# Minibinder designs against a bacterial NADPH-dependent FMN reductase-like protein

A phenylalanine on a target helix, surrounded by hydrophobic side chains from the binder, was the most distinctive residue of this site. It belongs to a bacterial NADPH-dependent FMN reductase-like domain-containing protein, against which an 83-residue minibinder was edited. All structures and changes in binding described here came from computation, not from experiment.

Target sequence: MNIALVYYSFSGNTHSAVIFFRQALEEKTHQIQTVRLKLSREESSFFKQCRDAFLKKEAELSGCEYSLKQYDFIIFATPVWAFTITPALRSYLSKADGLKNKKVGFILTFGSGAGANKTKKELERILKDKGATVEFSLGLKGNKIKDKEYLRNEFSSLTKSYGL

Starting binder: GETPYEKFKRIFRRIEAEELEKIRSLPEDEYERVLKLSKEYLEDLFELMEQDDSEDITEEEIRDFLRKLLKKHFEIKIEEFNQ

Predicted complex (target, then binder):
Amino acid sequence: MNIALVYYSFSGNTHSAVIFFRQALEEKTHQIQTVRLKLSREESSFFKQCRDAFLKKEAELSGCEYSLKQYDFIIFATPVWAFTITPALRSYLSKADGLKNKKVGFILTFGSGAGANKTKKELERILKDKGATVEFSLGLKGNKIKDKEYLRNEFSSLTKSYGL
Amino acid sequence: GETPYEKFKRIFRRIEAEELEKIRSLPEDEYERVLKLSKEYLEDLFELMEQDDSEDITEEEIRDFLRKLLKKHFEIKIEEFNQ
């Protein structure tokens, strides 16, 4: 399949998980395009971003492709901040095109897991409101992302279940 | 001087104490579970804030946000705990 991995990462945890998952999908002969979302101001404060996430604000993104029509499957990934998705992902989803009748999944990264379930339900609703079919969601503990066995175990069921 | 991270931690500890006092009426075991989960969340937040070098954030902005954030966090945990 042609798969897009669209994600935001601040500390590098989400990025590391996405790169591991990309490699696993490429071993299954999928064609993978990664889209790492970047804010127009790379020095953006974590505090300000976290506050903006809490207020459900959008963030200005620097140059990225919003058309998703060419992909068979879209996987989104974001850290969970202040019980919700990042402003970067919220902004991307507000402008994204080609999600109607699209199969999608998403990955949430978090520490304690506080607000992860509420974030999962929110992101499912956003994606379903755009006409997407949410096939899976995966939660990952940020302090375990350096453990490759942990990542392998968490991703193995997805590759079996969804033809990934 | 005090780094943005040190300022954030100082203000957070004060706000956390204030917000925990508001839920002190919970049964002891429920309060202890909320306290444990709050500590774990705090450690995650501090790890990420350590990378923040913004100097233009006022103490009042930090205080206002942290009060709202902790109040919401406790509400979520109390709801989950009562299921």
């Amino acid at each position: 399949m042609n798969i897009a991995l669209v994600y935001y990462s601040f500390s590098g945890n989400t990025h590391s998980a996405v790169i591991f998952f990309r490699q696993a999908l490429e071993e299954k002969t999928h064609q993978i395009q990664t889209v790492r979302l970047k804010l127009s101001r790379e020095e953006s404060s974590f505090f300000k971003q976290c506050r903006d996430a809490f207020l459900k604000k959008e963030a200005e993104l620097s140059g990225c492709e919003y058309s998703l029509k060419q992909y068979d499957f879209i996987i989104f990934a974001t850290p969970v901040w202040a019980f919700t998705i990042t402003p970067a992902l919220r902004s991307y989803l507000s402008k994204a095109d080609g999600l109607k009748n699209k199969k999608v999944g998403f990955i949430l990264t978090f520490g304690s897991g506080a607000g992860a379930n509420k974030t999962k339900k929110e992101l499912e609703r956003i994606l379903k409101d755009k006409g997407a079919t949410v096939e899976f969601s995966l939660g990952l503990k940020g302090n375990k992302i350096k453990d490759k066995e942990y990542l392998r175990n968490e991703f193995s069921s997805l590759t079996k279940s969804y033809g990934l | 001087g005090e780094t943005p991270y040190e300022k954030f931690k100082r203000i957070f500890r004060r706000i956390e104490a204030e917000e925990l006092e508001k839920i002190r009426s919970l049964p002891e075991d429920e309060y202890e579970r909320v306290l444990k989960l709050s500590k774990e969340y705090l450690e995650d937040l501090f790890e990420l804030m350590e990378q923040d070098d913004s100097e233009d954030i006022t103490e009042e902005e930090i205080r206002d946000f942290l009060r709202k954030l902790l109040k919401k966090h406790f509400e979520i945990k109390i709801e989950e705990f009562n299921q």

That phenylalanine, target F47, initially lay against binder F8, M49, I57, I62 and F65. Binder helix 2 covered target F46, helix 3 ran across target F54 and F83, and the loop between them made polar contacts around target S45 and K48. Each variant was made from the current lead, the best design up to that point, and every edit refers to a binder position.

1. R14E in helix 1 and L42Y in helix 2 gave a predicted gain over the starting design, and both were carried forward. Neither position had a consistent contact with the target before or after, so the interface did not explain the gain.

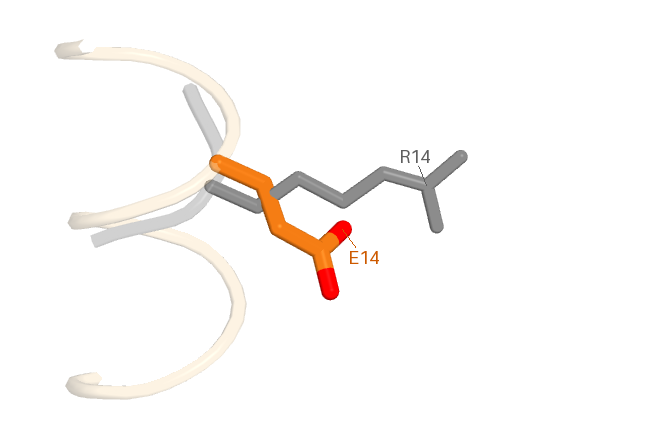
R14E, with the old side chain gray and the new one orange; target residues, blue in close-ups, are too distant to appear here. Dashes in these pictures mark polar contacts in a single prediction; the description keeps to bonds found in a majority of the models.

2. L45T in helix 2 and I76V in helix 3 were predicted to bind much worse than the current lead and were dropped. Binder L45 had rested against target F46, which threonine only grazed, and valine lost the contact I76 had made with target F83. Both replacements are smaller, and threonine is also more polar. Poorer coverage of these aromatic rings was the likely cause, though the cost could not be divided between the edits.

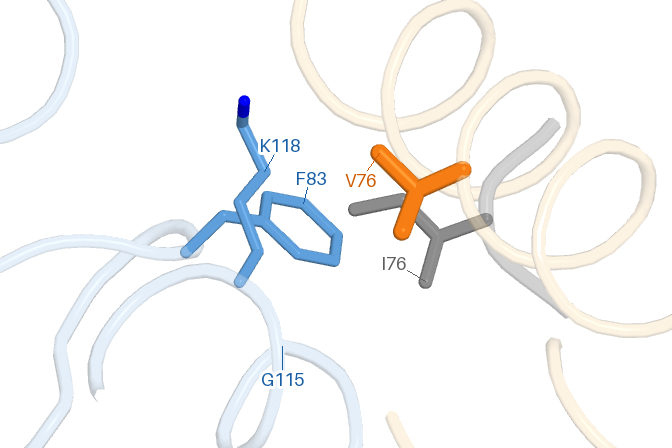
I76V beside target F83, G115 and K118.

3. F8H in helix 1 and E80Y in helix 3 produced a large predicted loss, and neither was kept. The variant could not be placed reliably on the target. In the current lead, binder F8 touched target F47, while E80 had no regular partner. A more polar histidine may have suited the hydrophobic cluster around that ring poorly, but a role for E80Y could not be excluded.

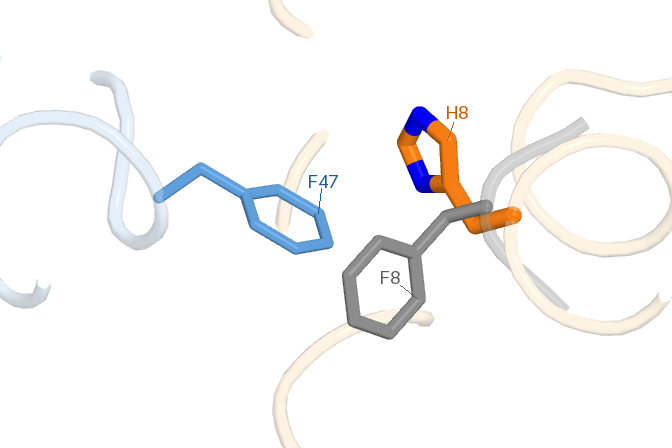
F8H next to target F47.

4. With L48G in helix 2, predicted affinity was higher, and the variant became the current lead. The leucine had lain against target F10 and F46, whereas glycine only brushed F46. Removing hydrophobic contact usually costs binding, and glycine tends to weaken helices, so the contacts did not account for this result. One possibility was that the leucine had crowded this part of the interface.

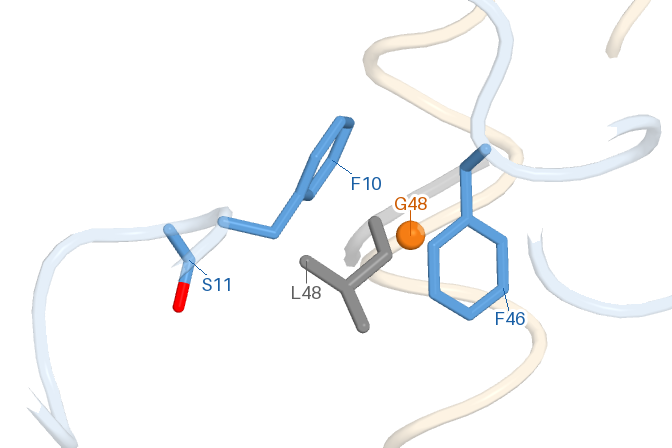
L48G with target F10, S11 and F46.

5. V34I and F46L, both in binder helix 2, were predicted to stabilize the complex and were retained. Neither position engaged the target steadily in either form, but contacts shifted elsewhere. Binder D44 gave up a hydrogen bond to the backbone of target G111 and gained packing and a hydrogen bond with target S112, while binder L45 settled against target F46. A small adjustment of the helix may have improved the fit, with neither edit separable as the cause.

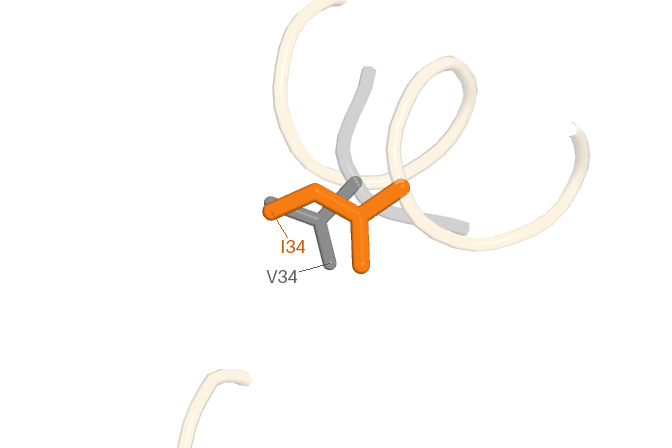
V34I, with no target residue near enough to show.

6. R33Y in helix 2 and D53I in the following loop lowered predicted affinity sharply, leaving the current lead unchanged. Neither original residue had a lasting contact with the target, and the variant's binding position was too uncertain to interpret. Exchanging charged residues for more hydrophobic ones might have disturbed the binder's own structure.

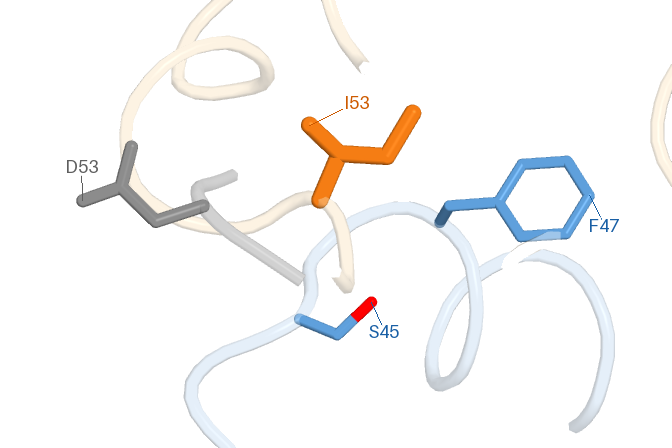
D53I near target S45 and F47, with the variant superimposed on the earlier design's pose.

7. D53I alone also gave a large predicted loss and was discarded. Where the aspartate had made no steady contact, isoleucine lightly touched target F54 and L55, and neighboring binder D52 lost its hydrogen bond to the backbone of target F46. Aspartate often supports turns that a branched isoleucine fits poorly, so D53 may have helped shape the loop. This edit could have sufficed for the loss in variant 6, although the effect of R33Y remained unknown.

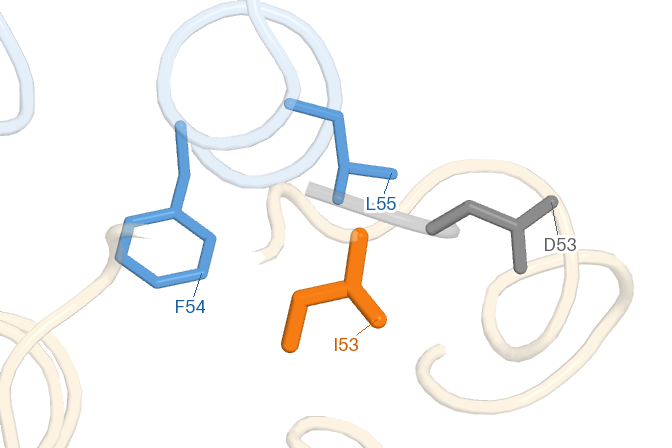
D53I near target F54 and L55, with the old binder superimposed on the new pose.

8. Combining D56F in the loop with I76V in helix 3 was predicted to destabilize the complex greatly, so the current lead stood. Phenylalanine removed the salt bridge from binder D56 to target K48 and formed no consistent contact in its place. Valine still reached target F83 but no longer met K118. I76V had also appeared in variant 2, which cast suspicion on the shorter side chain, but each time its companion edit offered another explanation.

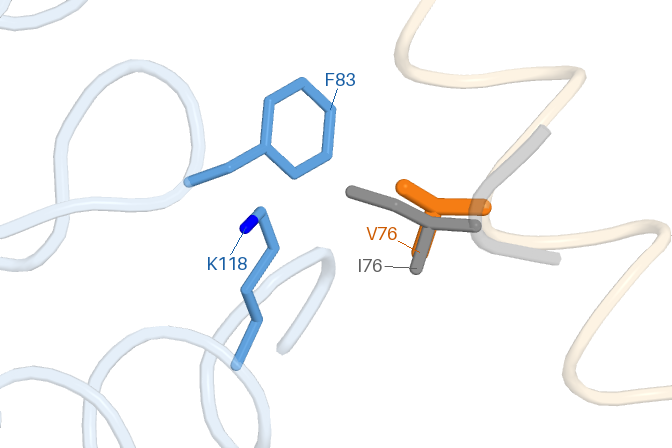
I76V with target F83 and K118.

9. The helix 3 edit E61R was predicted to bind far worse and was not adopted. Binder E61 had formed a salt bridge with target R51, and arginine instead put a positive charge beside that positive residue. As this was the only edit, replacing attraction with repulsion was the probable reason.

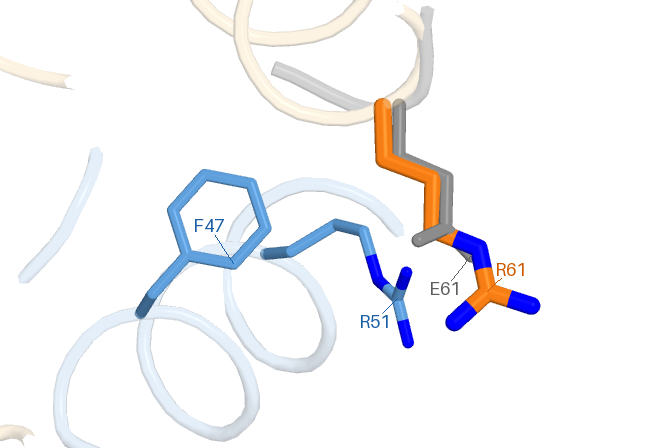
E61R alongside target F47 and R51.

10. E61K and L69K, both in helix 3, brought a large predicted loss and were set aside. No dependable arrangement of the complex emerged, leaving only the old contacts as a guide. E61K reversed the charge facing target R51, as E61R had. L69K put a charge where leucine had nestled among the nonpolar target residues F54, A82 and F83. Either change could plausibly have disrupted the interface.

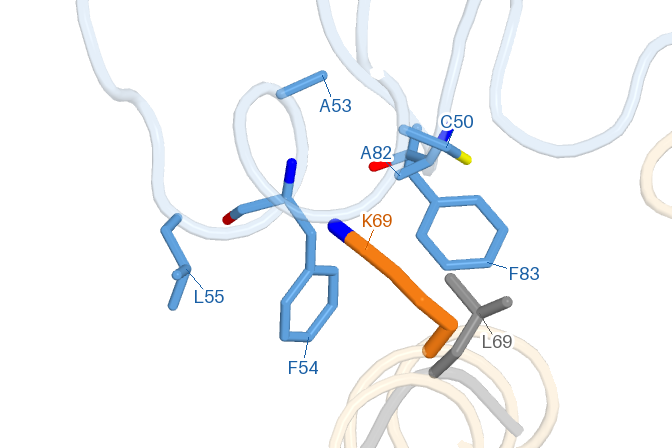
L69K among target C50, A53, F54, L55, A82 and F83, with the variant superimposed on the earlier design's pose.

11. After K7I in helix 1, predicted affinity was much lower, and the edit was rejected. Neither lysine nor isoleucine made a stable contact with the target, so the contacts left this loss unexplained.

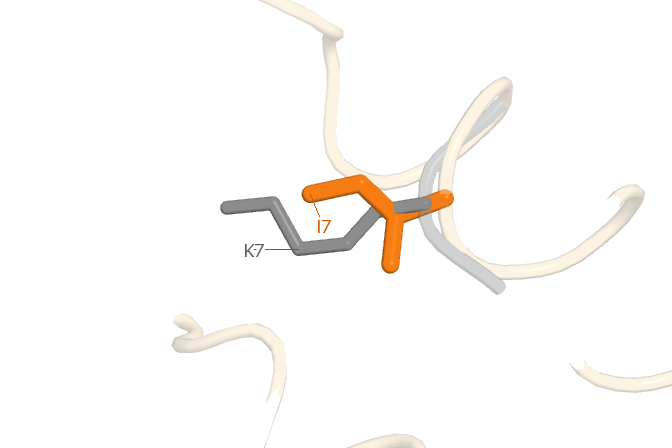
K7I, with no target residue within drawing distance.

12. D44P in helix 2 and I57N in the loop were predicted to destabilize the complex strongly, and both were dropped. Binder D44 had fitted against target G111 and S112, hydrogen bonding to the serine's side chain and backbone. Proline, which cannot make those side-chain bonds and tends to distort helices, only skimmed target F46. Asparagine kept the contact of I57 with target F47 but offered the ring a polar group. Elsewhere, binder D52 lost hydrogen bonds to target S45 and the F47 backbone, and binder D56 lost its salt bridge to target K48. New contacts from binder E40, E55 and K77 to target S112, S45 and A114, respectively, apparently did not compensate.

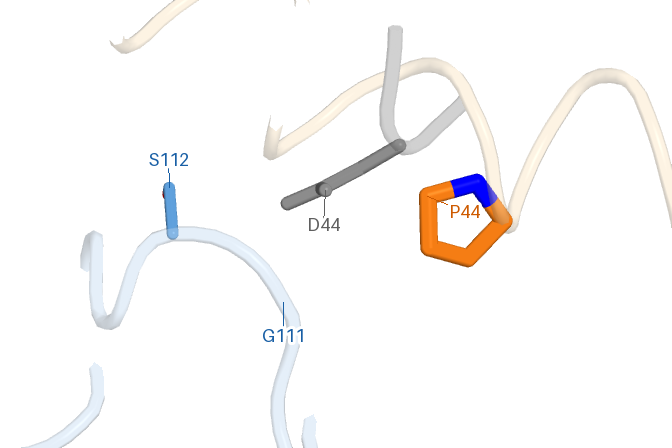
D44P beside target G111 and S112.

13. I11V in helix 1 and K77L in helix 3 yielded a predicted gain and entered the current lead. Neither position held a steady contact before or after, but binder H73, a helical turn from position 77, now leaned against target A114. The benefit may have come indirectly from better seating of helix 3, and it could not be assigned to either edit.

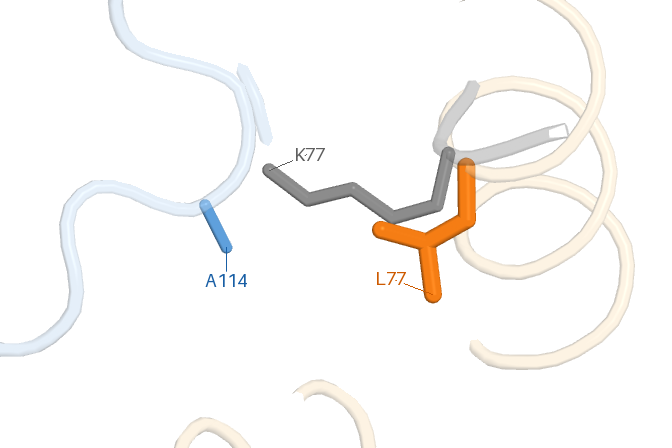
K77L near target A114.

14. K7I in helix 1, paired with L37K in helix 2, left predicted affinity about the same, and the pair was not kept. Old and new residues alike lacked regular contact with the target. The large loss of variant 11 did not recur, which suggested that the effect of K7I depended on context, perhaps on L37K or on the edits acquired in variant 13.

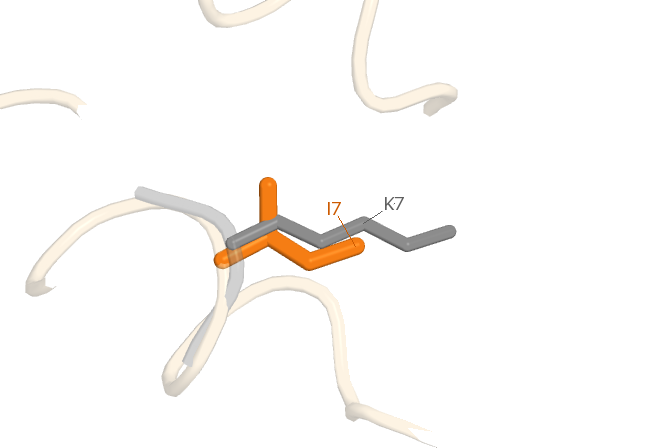
K7I, with the target too far away to be drawn.

15. E40L in helix 2 and E61D in helix 3 made little difference to predicted binding, so the current lead stayed. Binder position 40 had only marginal contact with target S112 in either form. Aspartate at binder position 61 preserved the salt bridge to target R51 and also touched target F47. Together with variants 9 and 10, this suggested that negative charge mattered more there than side-chain length.

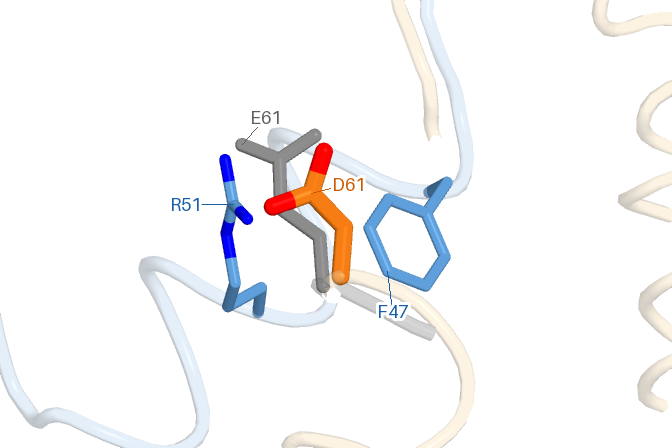
E61D with target F47 and R51.

16. D52W in the loop and K72E in helix 3 were predicted to bind worse and were not carried forward. Binder D52 had hydrogen bonded to target S45 and the backbone of F46 and F47, whereas tryptophan simply lay against F47. Glutamate at binder position 72 kept the packing with target F54 and F83 and turned a like-charge approach to target K118 into a salt bridge. Binder I57 gained contact with target K48, but binder L45 and H73 parted from target F46 and A114, respectively. The lost hydrogen bonds may have outweighed the improved charge pairing, though neither edit was tested alone.

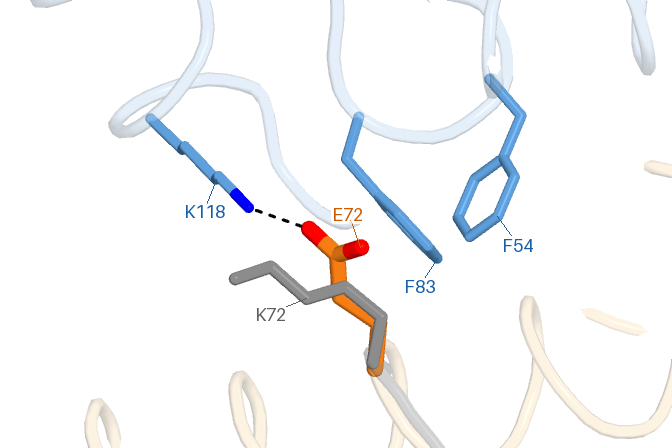
K72E among target F54, F83 and K118.

The best design overall was variant 13, which carried I11V, R14E, V34I, L42Y, F46L, L48G and K77L. It was predicted to bind far better than the starting design, and its interface was modelled with confidence.

Final binder: GETPYEKFKRVFREIEAEELEKIRSLPEDEYERILKLSKEYYEDLLEGMEQDDSEDITEEEIRDFLRKLLKKHFEILIEEFNQ

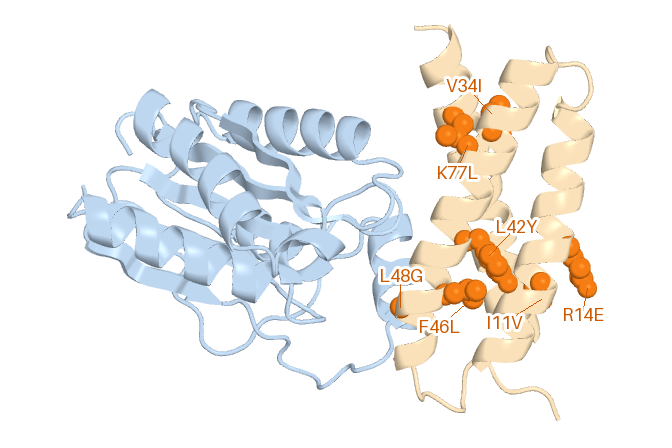
The final complex, with the target pale blue, the binder pale orange and side chains that differ from the start shown as orange spheres.

The predictions favored a binder that covered the target's phenylalanines with sizeable hydrophobic side chains. Binder F8, M49, I57, I62 and F65 surrounded target F47, and binder L45 and M49 met target F46. Binder Y41, F65, L69 and I76, joined by K68, K72 and H73, covered the patch formed by target F54 and F83. Variants that made these contacts smaller or more polar fared poorly, although always with a second edit present. Bulk was not favored everywhere, since glycine outperformed leucine at binder position 48.

Around this core, the predictions favored acidic side chains: binder D44 for hydrogen bonds to target S112, binder D52 for target S45 and the adjoining backbone, and binder D56 for target K48. The clearest case was binder position 61, where glutamate or aspartate suited target R51. The changes to avoid were a positive charge there, isoleucine at binder position 53 and, less certainly, proline at 44, lysine at 69 or aromatic replacements for the loop aspartates. Most retained edits lay outside the direct interface, so the predictions also favored varying the supporting helices while preserving these contacts.